Biochemist: The target is an HNH nuclease domain-containing protein, possibly just one domain of it. What does the binding site look like?

Structural biologist: It combines a strand near the target's N-terminus, an aromatic patch and a loop bearing aspartates. All structures and binding effects here are computed, and only experiments could confirm them.

Biochemist: The target sequence is: MSNDLRSVSIEWKEHPVFTNYLIQNGGLVKNKKTGKILKTRYDKGGRERVNLSQNGLYKTVYVYRLVAETYIPNPNNYNTVHHLDHDKTNNAWYNLEWCDFSTNLLYEKKGLS

The starting design, a 70-residue minibinder, is: QKETESLLDLFLRAFRRYFSDFSDEEILAILEENEKDVKKGPLSPEEVRRFYRRVLRRLRAAKAARKKKQ

The predicted pose of the binder on its target:
């Protein structure tokens, strides 16, 4: 270990829309009132989903989108999130990037990042 | 209160899942080699992401080079 190691923060922030929930920059989701970390489920493609409640309605949302919406600036208002390492289970902010749909489709087809 | 984690340890854990044919030592060597080109001092979240992308590209190239030699 010859190099000085850099540290990164492990953070919890309130989601900008689902304000009853705290989102961890690494991909955990917590109910703000109870402190309970929510159980998630994976879809067929390996993407992690969670059920959230907003104003009495339940919504199933992707964890990677919650992370991107909370931690990654989107000045161009892109609608799609790309996983840099192509690991759909890696929801950490360092692996996510906002992009348009056609760019994301190209990344998926050609293995580009 | 401050929760922090080593950048190299964080990335090693992420890469070992995707590059399971590489040893931890091989992954860490690439990480450390590419860390030399990163600015000194604290990294912004965007700079962390950019570093991750660069190392990812290096690992993909190393994996491809192994297949060509086989």
């Amino acid at each position: 270990m010859s190099n000085d190691l850099r540290s990164v923060s492990i953070e919890w922030k309130e989601h900008p829309v689902f304000t009853n929930y705290l989102i961890q920059n690494g991909g955990l989701v917590k109910n703000k009132k109870t402190g309970k970390i929510l159980k998630t489920r994976y879809d067929k493609g390996g993407r992690e989903r969670v059920n959230l409640s907003q104003n009495g309605l339940y919504k199933t949302v992707y964890v990677y989108r919650l992370v991107a919406e909370t931690y990654i600036p989107n000045p161009n208002n892109y609608n799609t999130v790309h996983h840099l390492d192509h690991d759909k289970t890696n929801n950490a902010w360092y692996n996510l990037e906002w992009c348009d749909f056609s760019t994301n489709l190209l990344y998926e087809k050609k293995g580009l990042s | 209160q401050k929760e922090t984690e080593s950048l190299l340890d964080l990335f090693l854990r992420a890469f070992r899942r995707y590059f399971s044919d590489f040893s931890d030592e091989e992954i860490l060597a690439i990480l450390e080699e590419n860390e030399k080109d990163v600015k000194k001092g604290p990294l912004s979240p965007e700079e962390v992401r950019r570093f991750y992308r660069r190392v990812l590209r290096r690992l993909r190239a190393a994996k491809a080079a192994r297949k060509k030699k086989q």

The first design combines L10R and R53L. What do the original residues touch?

Structural biologist: Binder L10, in the first helix, rests against target W93 and Y94. Binder R53, in the third, contacts target L84 and S113 and forms a salt bridge with E97. Together the changes are predicted to destabilize the complex severely. No reliable binding arrangement emerges. Putting a charge on the aromatic patch or losing the salt bridge could each be responsible.

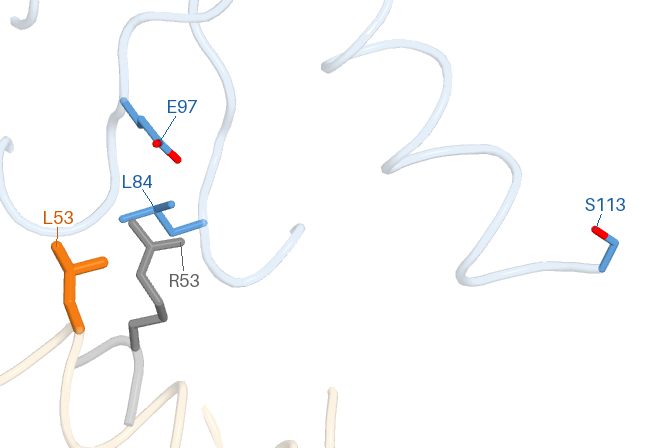
R53L with target L84, E97 and S113; close-ups show the old side chain in gray, the new one in orange and target residues in blue. The close-ups each come from a single predicted structure, whose polar contacts are dashed; a bond that most other predictions lack is treated as absent in the text.

Biochemist: What about R17E, in the first helix?

Structural biologist: Binder R17 makes a salt bridge with target D87 and a hydrogen bond to T89. Reversing its charge is predicted to be tolerated, with no gain. The glutamate finds no lasting partner, which suggests those contacts are dispensable. The starting sequence remains the working design.

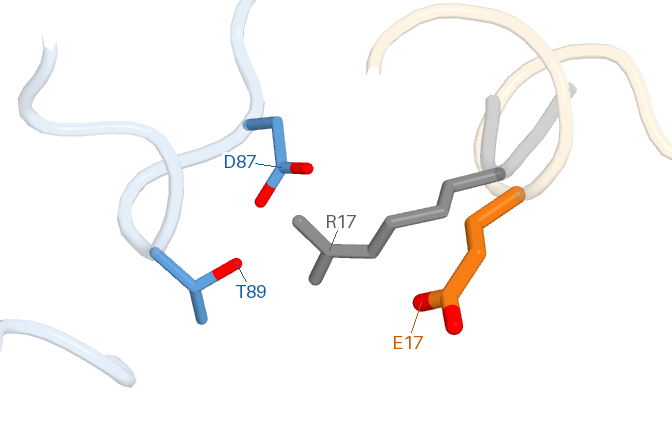
R17E with target D87 and T89.

Biochemist: And E5D with E35H?

Structural biologist: Binder E5, in the short strand, pairs backbones with target V8, while E35, in the second helix, forms a salt bridge with target R6. Computed binding goes down. The aspartate keeps the pairing and touches target I10, but the histidine turns to target D4. Losing the charge partner for R6 may contribute, though neither change is tested alone.

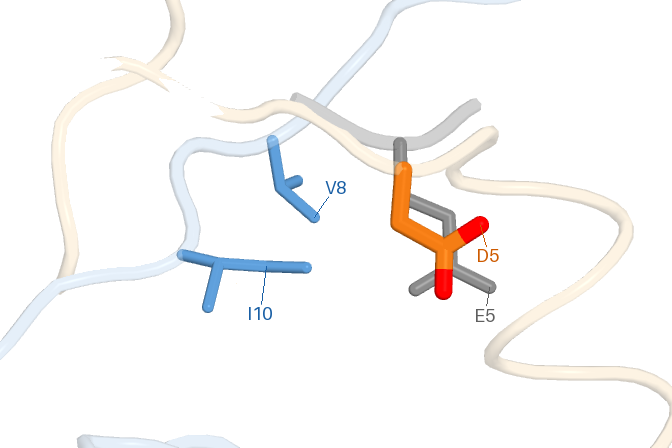
E5D with target V8 and I10.

Biochemist: How do R49Y and Y52T fare in the third helix?

Structural biologist: Binder R49 lies against target I72, L84 and Y94 and hydrogen-bonds to the backbone of W93 and L96. Binder Y52 contacts target D85, Y94 and N95, with a hydrogen bond to D85. The pair is predicted to be highly damaging, and the binder's placement becomes uncertain. Tyrosine probably cannot reproduce arginine's hydrogen bonding, and threonine lacks the ring's reach.

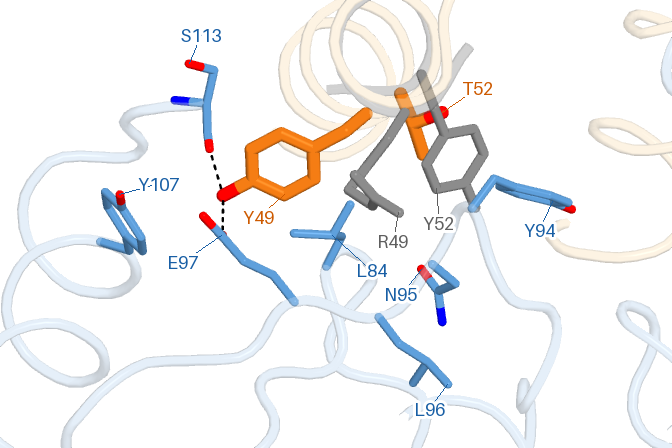
R49Y and Y52T with target L84, Y94, N95, L96, E97, Y107 and S113.

Biochemist: What happens with K39H?

Structural biologist: Binder K39, in the loop after the second helix, hydrogen-bonds to target R6 through its backbone. Computed binding holds steady, so the change is not adopted. Histidine makes the same bond, as one might expect when the side chain takes no part.

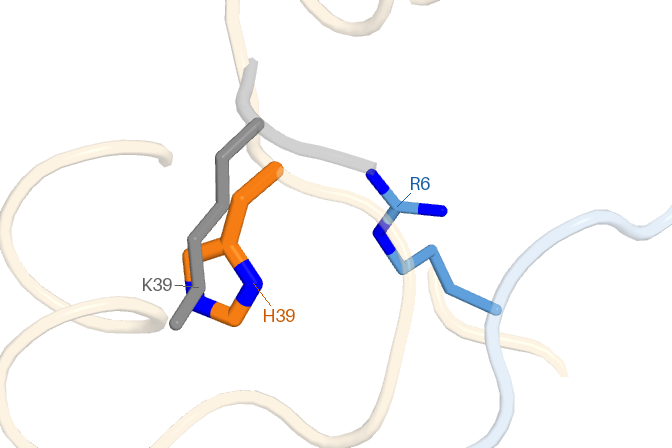
K39H with target R6.

Biochemist: And L43F, further along that loop?

Structural biologist: Binder L43 sits against target R6. This change is predicted to impair binding. Phenylalanine only grazes target L5, and the backbone hydrogen bonds from binder K39 and G41 to R6 disappear. The rigid ring seems to disturb the loop's fit.

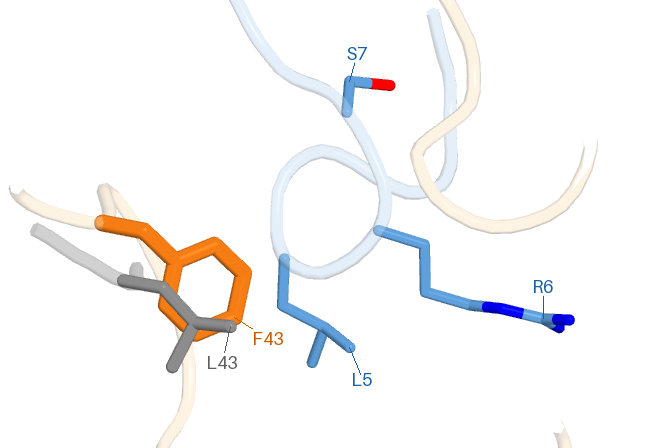
L43F with target L5, R6 and S7.

Biochemist: Suppose K39M comes with Y52K?

Structural biologist: Binder K39 has that backbone bond to target R6, and Y52 lies across target D85, Y94 and N95. Computed binding goes down sharply, with no dependable model of the complex. Since position 39 accepts histidine, I suspect the loss of tyrosine. Lysine could pair with an aspartate, but offers no flat ring.

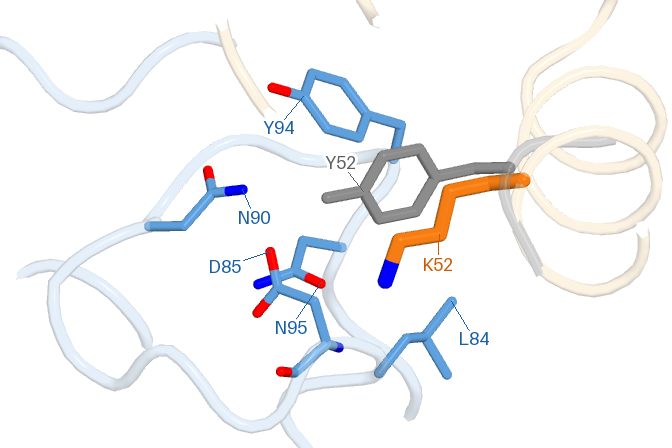
Y52K, laid onto the earlier design's pose, with target L84, D85, N90, Y94 and N95.

Biochemist: What do T4E and V38F do?

Structural biologist: Binder T4, in the strand, only brushes target S7 through I10, and loop residue V38 is marginally in contact with target R6. The pair is predicted to be neutral and is left behind. The glutamate hydrogen-bonds to S7 and the phenylalanine's backbone to R6, so added hydrogen bonds need not bring a predicted gain.

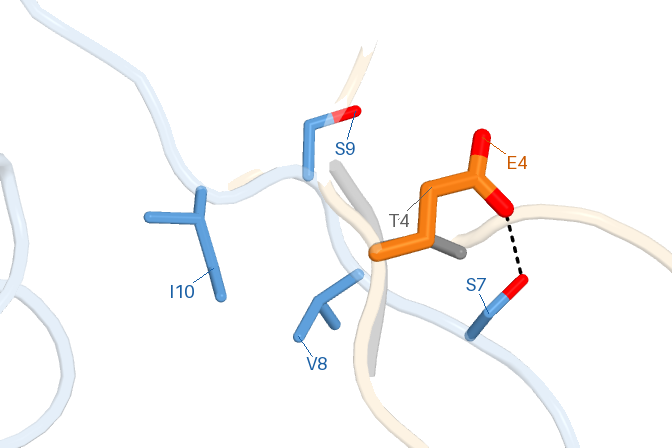
T4E with target S7, V8, S9 and I10.

Biochemist: What about L10D with E32W?

Structural biologist: Binder L10 covers target W93 and Y94, while E32, in the second helix, hardly reaches target N3. These changes are predicted to destabilize the complex. The aspartate retains only Y94, the tryptophan skims target R6, and the binder shifts, losing backbone pairing with target R6 and I10. A carboxylate plausibly suits the aromatic patch poorly.

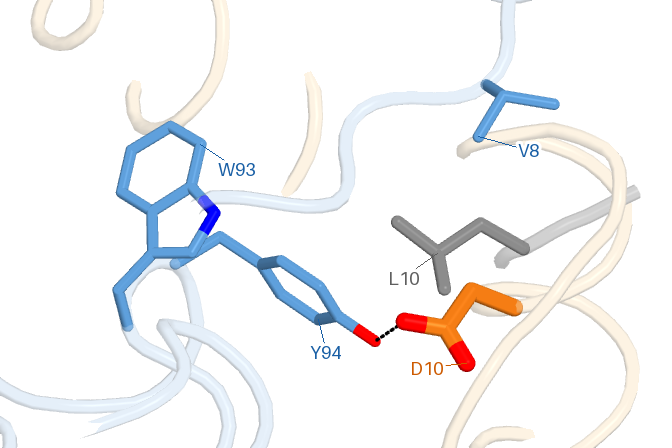
L10D with target V8, W93 and Y94.

Biochemist: And S6I with L7W?

Structural biologist: Binder S6 ends the strand, lightly touching target L5 through S7. Binder L7 begins the first helix, pairing backbones with target R6 and nestling against R6 and V8. The combination is predicted to impair binding greatly. No convincing docked structure results, perhaps because the added bulk crowds this junction.

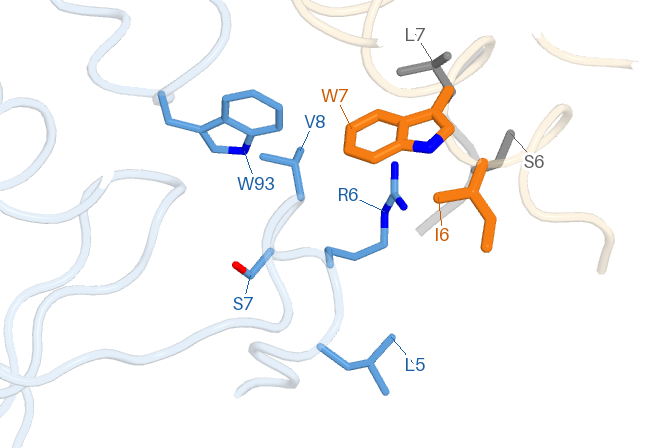
L7W and S6I with target L5, R6, S7, V8 and W93.

Biochemist: How about K39D and V48Y?

Structural biologist: Binder K39 bonds to target R6 through its backbone, and V48, in the third helix, leans on target W93. Computed binding goes down. The aspartate keeps its bond and the tyrosine adds target V8, but hydrogen bonds from binder G41 to R6 and binder R49 to W93 vanish. The larger ring may push its neighbors out of place, though the aspartate could contribute.

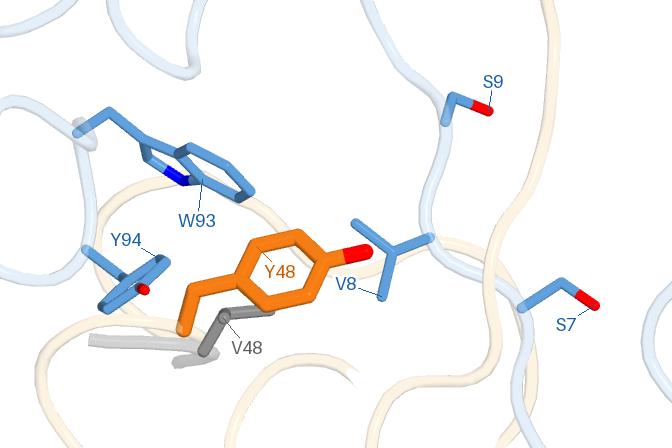
V48Y with target S7, V8, S9, W93 and Y94.

Biochemist: What does E3I do in the strand?

Structural biologist: Binder E3 pairs backbones with target I10 and rests against it. The change is predicted to stabilize the complex, and it enters the working design. The pairing persists, binder K2 gains a salt bridge with target E11, and binder L10 reaches target V8, although some loop bonds to target R6 go. Isoleucine favors strand conformations, and removing a negative charge near E11 may also help.

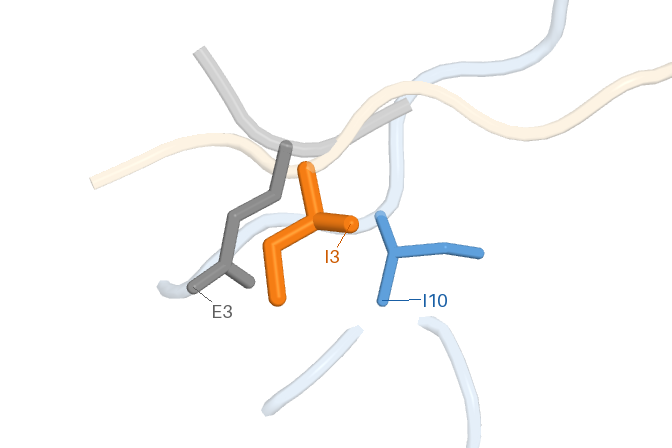
E3I with target I10.

Biochemist: On that background, what about I3M with R60L?

Structural biologist: Binder I3 pairs with target I10. Binder R60, late in the third helix, hydrogen-bonds to target S113 and the backbone of L84. The changes are predicted to be very damaging. Methionine preserves the pairing, but binder K2 loses its salt bridge, and leucine scarcely reaches target G111 and S113. Leucine's side chain cannot donate hydrogen bonds, which probably explains part of the drop.

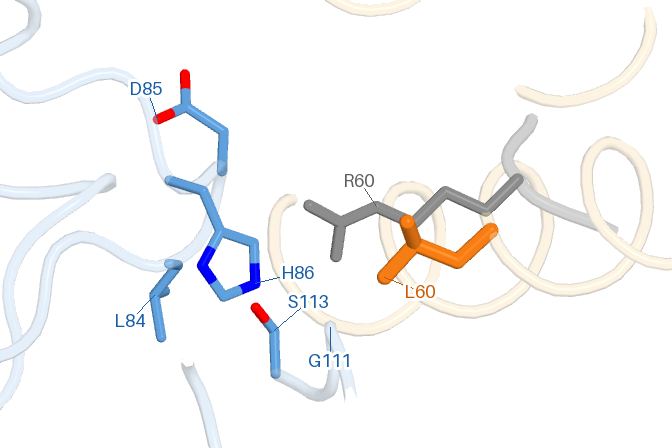
R60L with target L84, D85, H86, G111 and S113.

Biochemist: And E35W with R49H?

Structural biologist: In the working design, binder E35 lies against target R6 and bonds to it through the backbone. Binder R49 contacts target Y94 and hydrogen-bonds to the backbone of L96. Computed binding goes down steeply. Both replacements keep those contacts, and although binder K2 loses target E11, the contacts do not explain so large a fall.

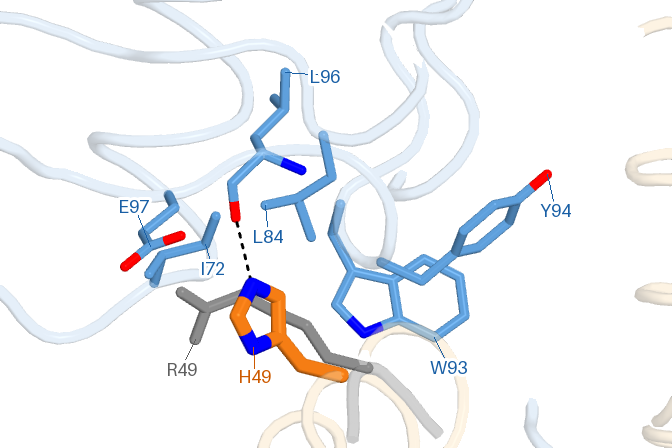
R49H with target I72, L84, W93, Y94, L96 and E97.

Biochemist: What if I3V is paired with L10R?

Structural biologist: Binder I3 holds the backbone of target I10, and L10 now sits against target V8 and Y94. This is predicted to destabilize the complex substantially. Both new residues make only glancing contacts, the binder shifts, and its E5 stops pairing with V8. Every design with a charge at binder position 10 has fared worse, suggesting a nonpolar preference, though each carries a second change.

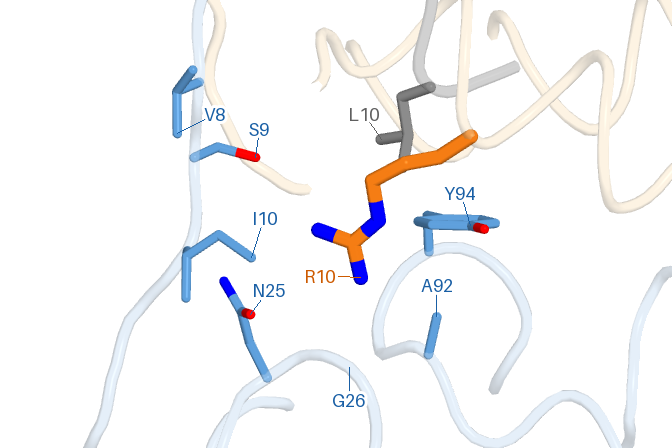
L10R with target V8, S9, I10, N25, G26, A92 and Y94.

Biochemist: How do K39P and P45H fare?

Structural biologist: Binder K39 now has little contact with target R6, and P45, at the start of the third helix, makes a backbone hydrogen bond to target W93. The pair is predicted to improve binding, and both join the working design. Histidine keeps that bond, contacts target S9, E11, Y71 and W93, and hydrogen-bonds to E11, while binder K2 loses its salt bridge. Proline remains peripheral. A polar ring seems well suited to this mixed aromatic and acidic surface, but the credit cannot be divided.

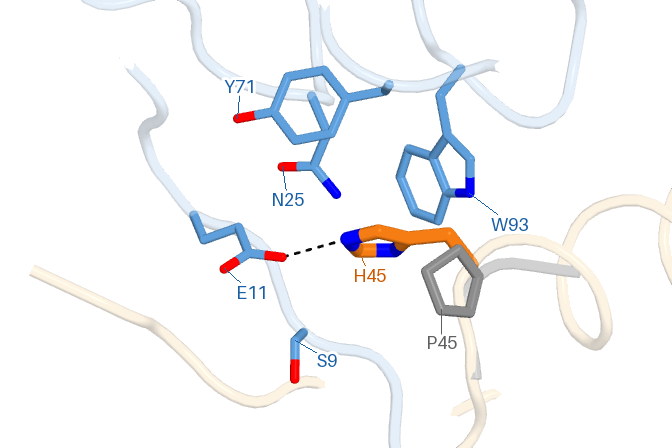
P45H with target S9, E11, N25, Y71 and W93.

Biochemist: What about E5V with Y18V?

Structural biologist: Binder E5 pairs with target V8 and touches I10. Binder Y18, in the first helix, contacts and hydrogen-bonds to target D85 and D87. The combination is predicted to be advantageous, so both are carried forward. Binder V5 keeps the pairing, and V18 touches only D85. Hydrogen bonds appear from binder R49 to the backbone of target W93 and from binder Y52 to target N95. Valine may steady the strand, or a smaller residue at 18 may let the helices settle.

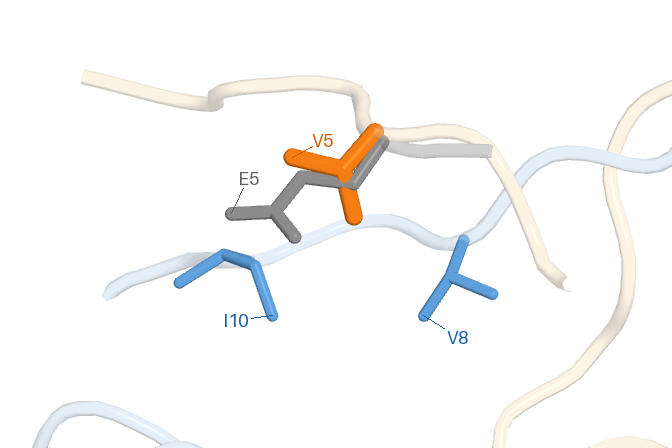
E5V with target V8 and I10.

Biochemist: And K40G, in the loop?

Structural biologist: Binder K40 rests against target D4 and R6. Computed binding is essentially unchanged, and the working design keeps its lysine. Glycine only brushes target D4, L5 and R6, so the lysine's contacts apparently add little.

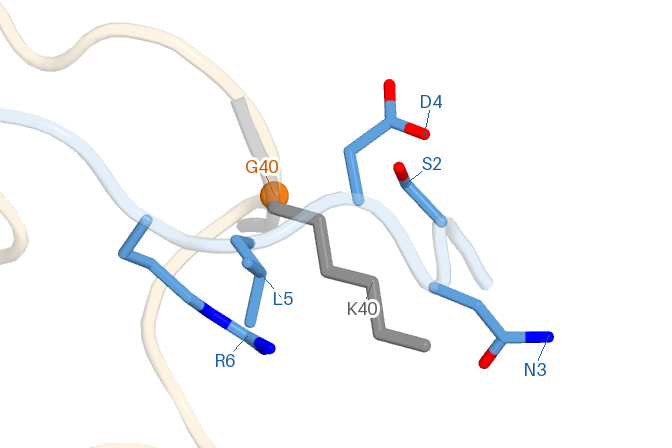
K40G with target S2, N3, D4, L5 and R6.

Biochemist: What do D21G and G41N do?

Structural biologist: Both are in binder loops. D21 has no persistent target contact, while G41 pairs backbones with target L5 and S7. They are predicted to be tolerated without benefit, and are not kept. Glycine 21 stays out of contact. The asparagine hydrogen-bonds to L5 and S7, but binder L43 loses its pairing with S7, probably an even trade.

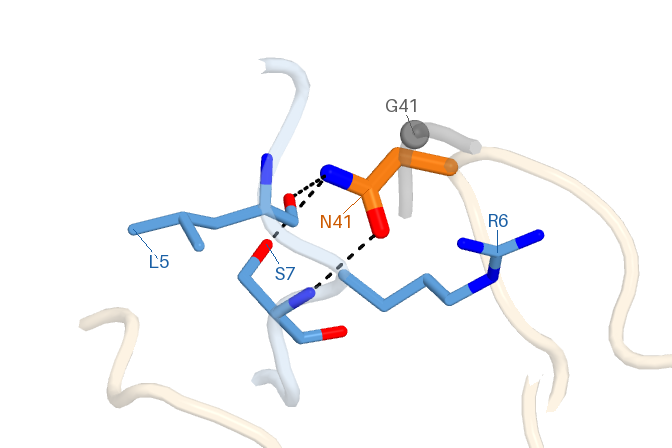
G41N with target L5, R6 and S7.

Biochemist: Which design comes out best overall?

Structural biologist: The one carrying E3I, E5V, Y18V, K39P and P45H. Its computed binding is far above that of the start, with a confidently modelled interface. Its sequence is: QKITVSLLDLFLRAFRRVFSDFSDEEILAILEENEKDVPKGPLSHEEVRRFYRRVLRRLRAAKAARKKKQ

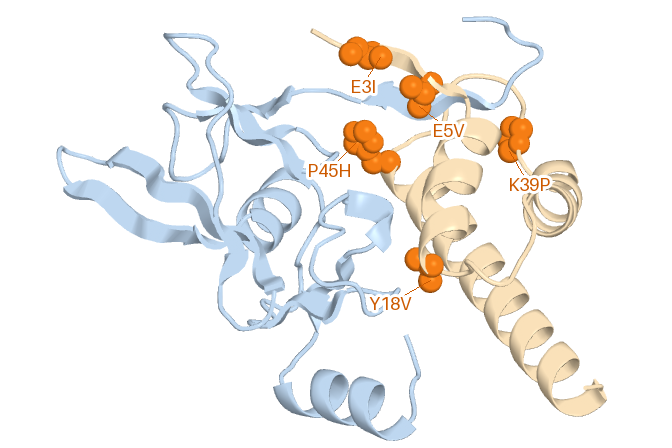
The final complex, with the target in pale blue, the binder in pale orange and side chains that differ from the start as orange spheres.

Biochemist: So what does this target want from a binder?

Structural biologist: The predictions favor backbone pairing along target R6, V8 and I10, with branched, nonpolar residues at binder positions 3 and 5. They favor leucines at binder 7 and 10 and a compact valine at 48, covering target V8, W93 and Y94. Along the third helix, they favor H45 for target E11 and Y71, R49 for the backbone of target W93 and L96, Y52 for target D85 and N95, and R53 and R60 near target L84. Much of that rests on paired changes, so the individual roles are inferred.

Binder positions 17, 39 and 40 look permissive. The predictions argue against charge at 10, bulky rings at 7, 43 or 48, and replacing the third helix's interface arginines or Y52.